# Side-chain recognition between a nanobody and a UPF0251 protein

The target is the bacterial UPF0251 protein H5P30_00490, or possibly one domain of it: MRPSKCRFVEFHPEVRLFKPQGIPAAGLSTIELQADELEALRLVDHEGLHHSQAGQRMGVSRATLGRILERARAKVADALLHGHALAIQRK

The starting nanobody (VHH) is: QVQLQESGGGLVEAGGSLRLSCLGSGLTSNFSIDGWFRQAPGKEREFVASILRNGGSTNYADSVKGRFTISRDNAKNTVYLQMSSLKPEDTAVYYCAGSENVYNRVWGQGTQVTVSS

Predicted structure:
Amino acid sequence: MRPSKCRFVEFHPEVRLFKPQGIPAAGLSTIELQADELEALRLVDHEGLHHSQAGQRMGVSRATLGRILERARAKVADALLHGHALAIQRK
Amino acid sequence: QVQLQESGGGLVEAGGSLRLSCLGSGLTSNFSIDGWFRQAPGKEREFVASILRNGGSTNYADSVKGRFTISRDNAKNTVYLQMSSLKPEDTAVYYCAGSENVYNRVWGQGTQVTVSS
């Protein structure tokens, strides 16, 4: 069997944890950013795609992309405002 | 003067359930209770569960996934931890925590959970 198109090659960022500087991780709550949430942020907020185009790229409806993006944005905002660690899910 | 008070701890047999509550008082508009931690004797405090202020997403330590559920009621300034299928290794003092910002972290005094075999 050839390697079954292993996803680790496509979603393997070297940095998987973002946290406030100077605060020990043991005292921080961790928010997990899912792989699809990060992808939605990348396509819409970094690359500037409209929701319908981003949805097509992800294989989901425009409505589903919107819900994923809403969750992703809430997680990032909460972490920045309240000093949480963001952990990036490995897909 | 933000204060957090845990309640609901106690002695329970393995396989049992408990519900912990974290009540906030003196909260500012920017303060958010965000998670539960625990500390067993001789060990460092460890993360258990977290929840966004809007309640929309939760996260759990691997050791408790599927057994513990965090929830919140912002109108009551309360965050809950529903624990089920409890094991002796869940024995610890459980703390809730919150912050206004990263430099103003507040901890509760803790509630003891003891799970007998």

The site combines target loops spanning P20 to S29, a strand from T30 to E32, and a helix carrying A74, K75, D78 and H82, followed by G83 and H84. The binder's CDR2 meets the strand and helix, while CDR1, CDR3 and the framework cover the loops and the helix end. Numbering is sequential along each chain, without an antibody scheme.

All structures and outcomes here are model predictions, and none has been measured. Each variant is compared with the parent sequence, the best design up to that point.

## 1. Position 99

Checked in silico, S to A at position 99 looks like a downgrade. In the parent, this CDR3 serine hydrogen-bonds to the backbone of target H82. Alanine lacks the hydroxyl, which may contribute, but the variant has no reliable pose from which to trace the cause.

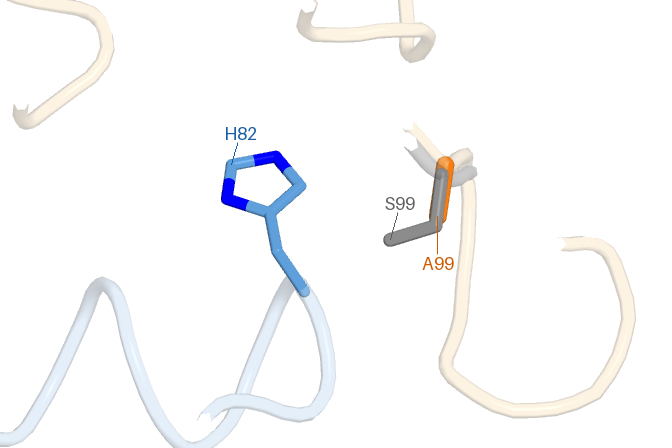
S to A at position 99 beside target H82, with the old side chain gray, the new one orange and the target blue. These views use one predicted model apiece and draw its polar contacts as dashes; the text follows the consensus of the predictions, so the two can differ.

## 2. Position 101

Introduce N to G at position 101 and the predicted result is improved binding. The CDR3 asparagine only grazes target L81 and H82, and glycine grazes these and G83. Binder S99 loses its hydrogen bond to target H82, so that bond is evidently dispensable here. Glycine may let the loop settle more comfortably against the helix end. The substitution is carried forward.

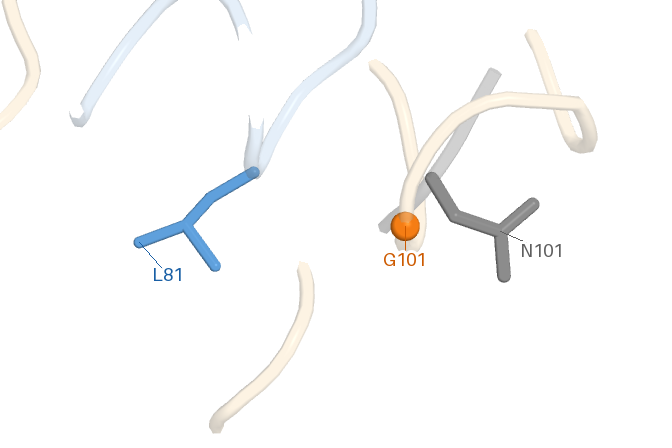
N to G at position 101, near target L81.

## 3. Position 102

As far as predicted binding goes, V to W at position 102 is strongly detrimental. The CDR3 valine rests against target P20 and G83, whereas the tryptophan variant cannot be placed with confidence. The contacts do not explain why this parent responds so badly to the larger side chain.

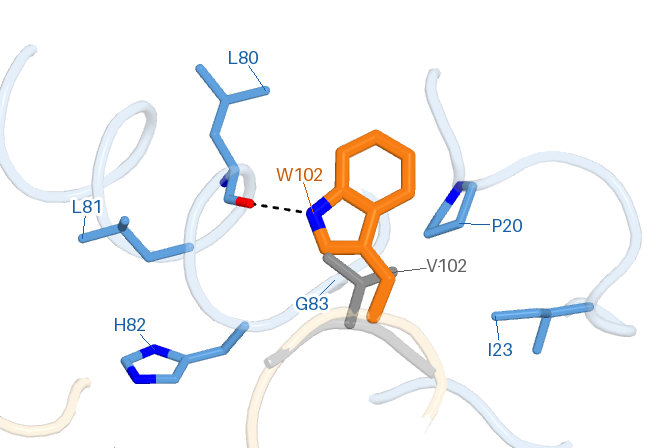
V to W at position 102, with target P20, I23 and L80 to G83.

## 4. Position 34

For D to Q at position 34, the model reports severely impaired binding. The CDR1 aspartate hydrogen-bonds to target S29 and packs against S29 and H84. Glutamine is longer and uncharged, and either difference could upset this arrangement, although no dependable pose emerges to show how.

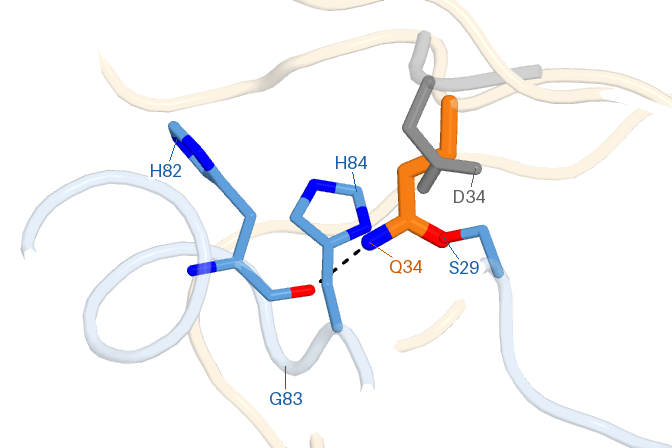
D to Q at position 34, with target S29, H82, G83 and H84.

## 5. Positions 52, 59 and 99

Tested together in silico, L to I at position 52, N to S at position 59 and S to K at position 99 look like an upgrade. In CDR2, I52 keeps the leucine's contacts with target I31, A74 and D78 but gives up K75. Binder S59 packs against target I31 and hydrogen-bonds to the backbone of E32, where asparagine bonded to that of T30.

In CDR3, a serine that scarcely reached target H82 becomes a lysine bonded to the backbones of H82 and G83. A positive charge generally suits the exposed carbonyls at a helix's C-terminal end. Binder K65 also gains a salt bridge with target E32, and binder R105 a hydrogen bond to target S29, while binder D34 and W107 lose some packing. No single substitution can be credited, and all three enter the parent sequence.

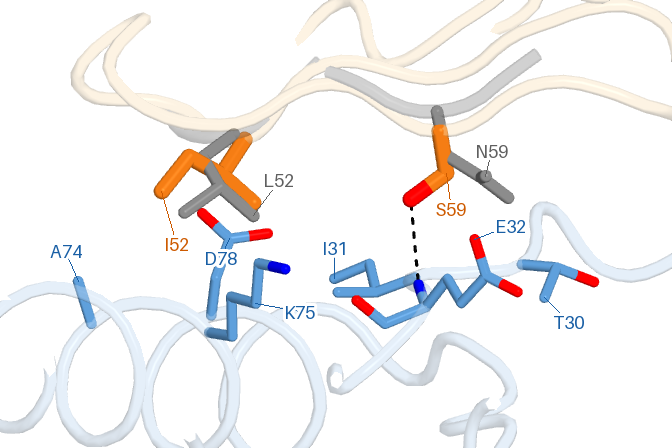
L to I at position 52 and N to S at position 59, with target T30 to E32, A74, K75 and D78.

## 6. Position 56

Introduce G to R at position 56 and no real shift in binding is predicted. Neither residue makes a persistent target contact from this CDR2 position, so the arginine presumably faces solvent. The parent keeps glycine.

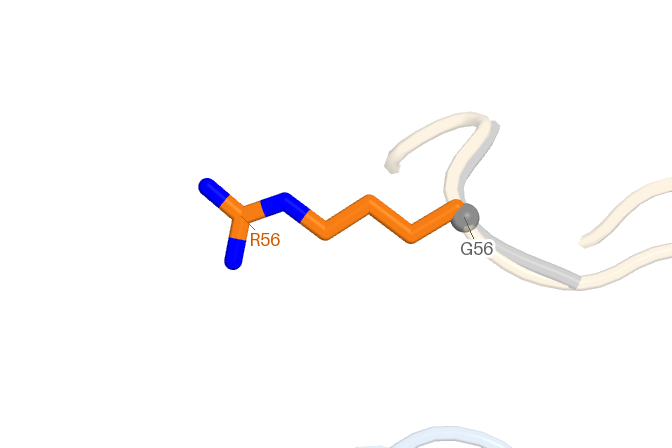
G to R at position 56, with no target residue close enough to draw.

## 7. Positions 52, 99 and 105

For predicted binding, combining I to A at position 52, K to S at position 99 and R to Y at position 105 is strongly detrimental. Alanine shrinks the side chain that covers target I31, A74 and D78. Serine lacks the lysine's reach toward target H82 and G83, and tyrosine replaces a CDR3 arginine bonded to target S29 and the G27 backbone. The variant has no trustworthy pose, and the loss cannot be apportioned.

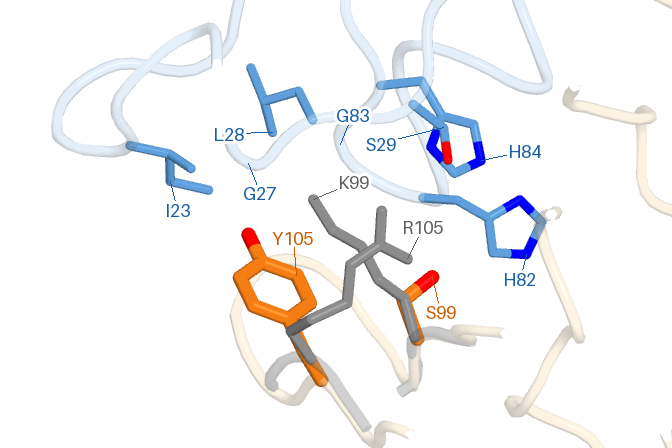
R to Y at position 105 and K to S at position 99, laid onto the earlier design's pose, with target G27 to S29 and H82 to H84.

## 8. Position 102

The model's verdict on V to W at position 102 is essentially unaltered binding. Tryptophan keeps the valine's contacts with target P20 and G83 and adds a hydrogen bond to the L80 backbone, without net benefit. The contrast with variant 3 suggests that tolerance here depends on the surrounding sequence. Valine stays.

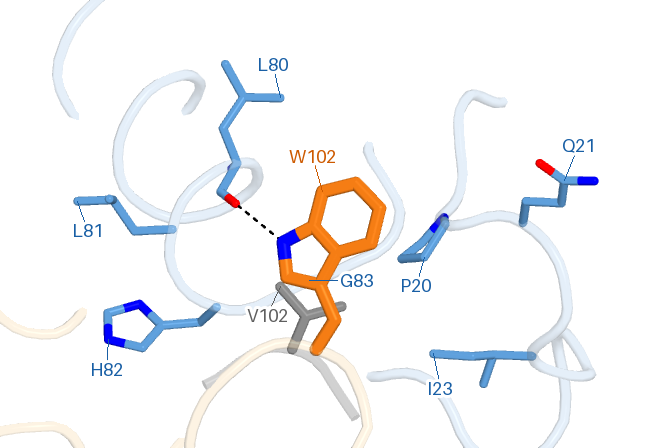
V to W at position 102, with target P20, Q21, I23 and L80 to G83.

## 9. Positions 32, 101 and 105

Checked in silico, S to N at position 32, G to F at position 101 and R to S at position 105 together look like a major downgrade. In the parent, binder S32 in CDR1 touches target H82, binder G101 skims L81 and H82, and binder R105 bonds to G27 and S29. Crowding at the helix end and loss of the arginine are both plausible causes, but no credible pose is available to distinguish them.

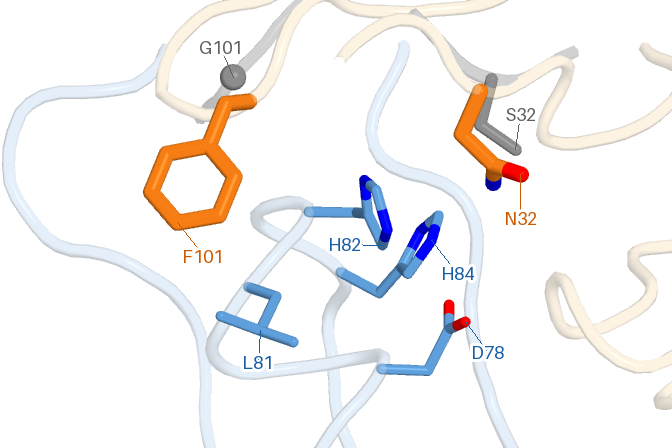
S to N at position 32 and G to F at position 101, with target D78, L81, H82 and H84.

## 10. Position 59

Introduce S to V at position 59 and predicted binding declines. Valine packs along target T30, I31 and E32 but cannot replace the hydroxyl's bond to the E32 backbone. Framework residues F37 and F47 also lose contacts with target L28 to T30. The strand's exposed backbone seems to prefer a small polar partner here.

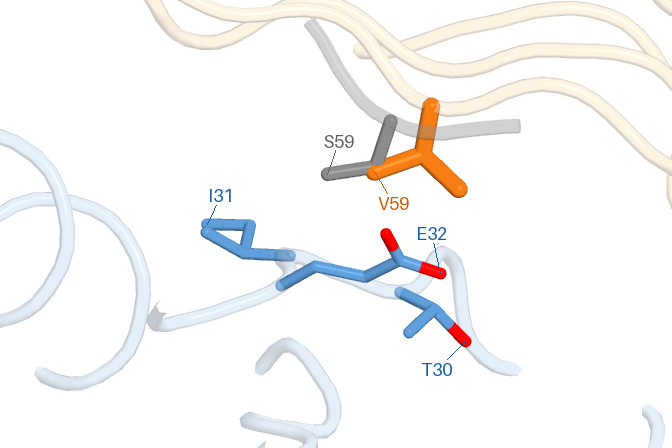
S to V at position 59, against target T30, I31 and E32.

## 11. Position 57

Where modelled binding is concerned, S to P at position 57 is detrimental. The CDR2 serine packs against target K75, and proline touches both K75 and R71. The contacts alone do not explain the decline, though proline's constrained backbone may suit the loop poorly.

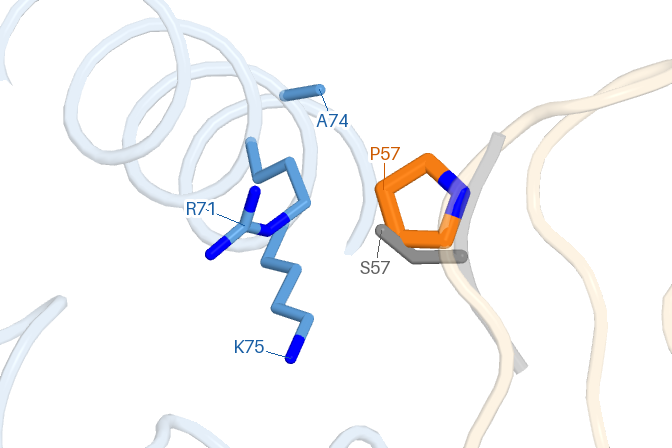
S to P at position 57, beside target R71, A74 and K75.

## 12. Position 53

For R to P at position 53, the model gives roughly unchanged binding. The CDR2 arginine hydrogen-bonds to target D78 through its backbone, while proline, lacking an amide hydrogen, simply packs there. Binder I52 loses target I31 and A74, but binder K99 and W107 gain packing on target H82 and G27, respectively. These changes may offset one another, and arginine is retained.

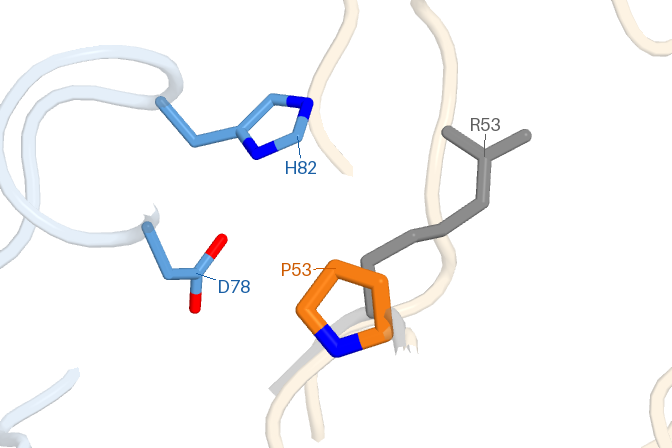
R to P at position 53, with target D78 and H82.

## 13. Positions 32, 59 and 105

Evaluated in silico, S to T at position 32, S to H at position 59 and R to N at position 105 look like a steep downgrade. Threonine adds a methyl beside target H82, histidine puts a ring where serine bonds to the target strand, and asparagine shortens the side chain serving target G27 and S29. No convincing pose results. As in variants 7 and 9, binder R105 is replaced, which implicates it without isolating it.

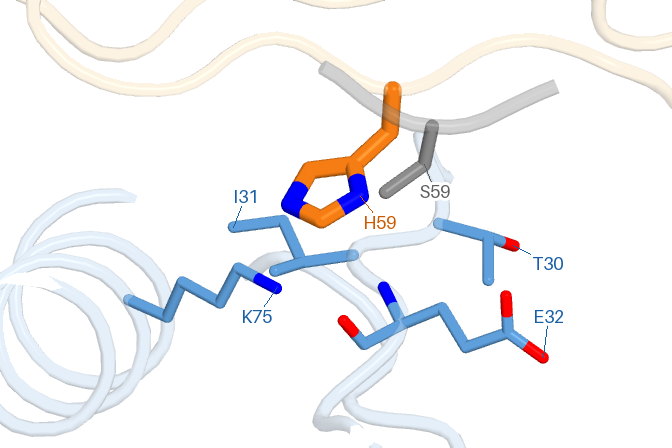
S to H at position 59, with target T30 to E32 and K75.

## 14. Position 34

Introduce D to N at position 34 and predicted binding falls sharply. Asparagine preserves the hydrogen bond to target S29 and the packing on H84, yet binder R105 loses its own bond to S29. Since both glutamine and the similarly sized asparagine fare badly, the negative charge probably matters, perhaps by holding R105 in position.

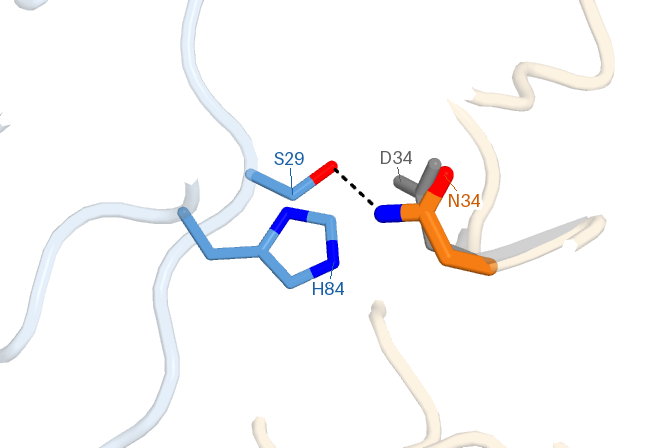
D to N at position 34, with target S29 and H84.

## 15. Position 50

As far as computed binding goes, S to L at position 50 is beneficial. This CDR2 position trades a hydrogen bond to the target T30 backbone for packing against I31 and H84. Binder F37, I52 and K99 also gain packing on target A26, K75 and H82, respectively. Leucine probably fills a partly hydrophobic space that serine leaves open, and it joins the parent sequence.

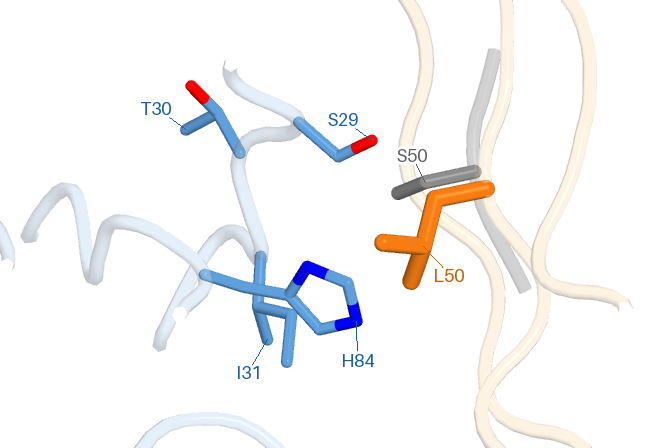
S to L at position 50, with target S29 to I31 and H84.

## 16. Position 102

With V to W at position 102, the model finds binding about the same. Valine now touches only target G83, whereas tryptophan also reaches P20 and H82 and bonds to the L80 backbone. Framework R45 gains a bond to the target A26 backbone. The added contacts again bring no predicted advantage, so valine remains.

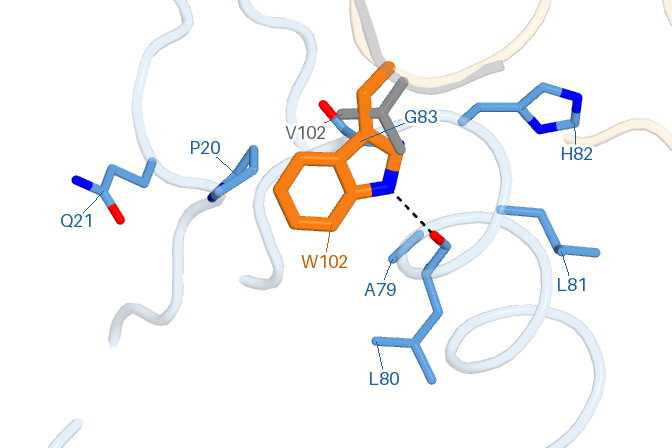
V to W at position 102, with target P20, Q21 and A79 to G83.

## 17. Position 56

Checked in silico, G to R at position 56 looks like a downgrade. Glycine has no lasting target contact, while arginine now forms a salt bridge with target E70, and binder I52 loses its packing on target K75. Reaching E70 may disturb CDR2, a cost not apparent in variant 6, where the arginine has no partner.

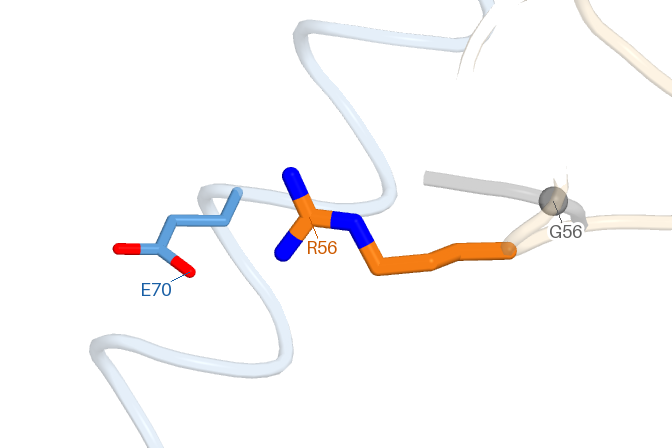
G to R at position 56, with target E70.

## 18. Position 99

Introduce K to R at position 99 and the prediction is a steep decline in binding. Both residues pack on target H82 and bond to its backbone, but arginine bonds to the target G27 backbone in place of G83. Binder D34 also loses its bond to target S29. The charge is conserved, so the broader guanidinium group probably disrupts the local polar network.

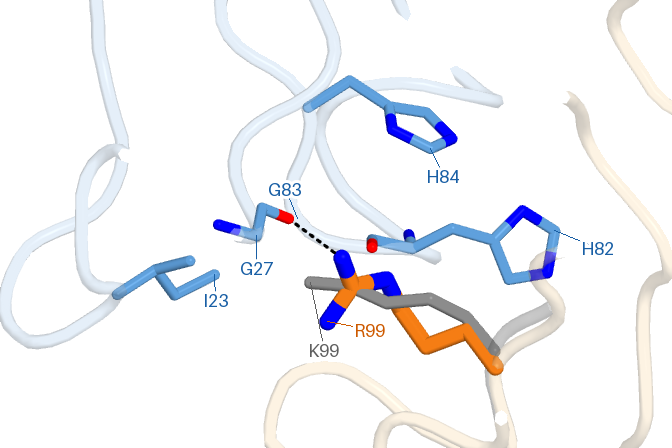
K to R at position 99, with target I23, G27 and H82 to H84.

## What the target asks of a binder

The best design overall is variant 15: QVQLQESGGGLVEAGGSLRLSCLGSGLTSNFSIDGWFRQAPGKEREFVALIIRNGGSTSYADSVKGRFTISRDNAKNTVYLQMSSLKPEDTAVYYCAGKEGVYNRVWGQGTQVTVSS

It carries L50, I52, S59, K99 and G101 in place of the starting residues. Its predicted binding is far better than the starting nanobody's, with moderate confidence in the modelled interface.

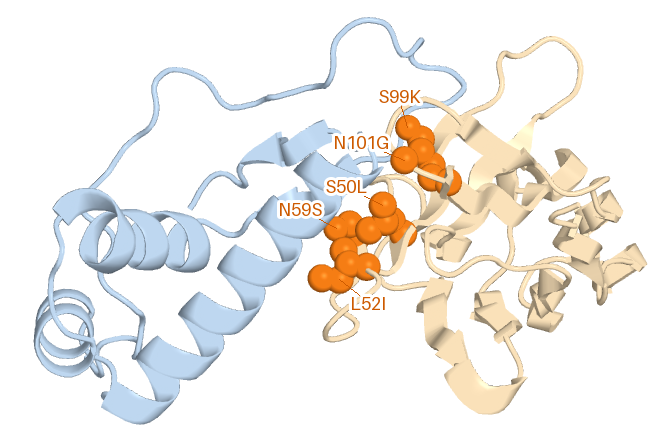
The final complex, with the target pale blue, the binder pale orange and side chains that differ from the start as orange spheres.

The predictions favor aliphatic side chains around target I31: leucine at binder position 50, reaching target H84, and isoleucine at 52, reaching the helix. Along the target strand, they prefer serine to valine at binder position 59, with binder K65 pairing with target E32. The framework aromatics F37, F47 and W107, never varied, cover target A26 to T30.

The polar preferences appear precise. The predictions favor aspartate at binder position 34 facing target S29, lysine at 99 facing the backbone of target H82 and G83, and flexible glycine at 101. Binder R105 seems worth keeping for target G27 and S29, although it is only ever changed in combination.

The predictions argue against amides at binder position 34, alanine or arginine at 99, and proline at 57. Tryptophan at 102 and arginine at 56 are neutral at best, even when they add contacts.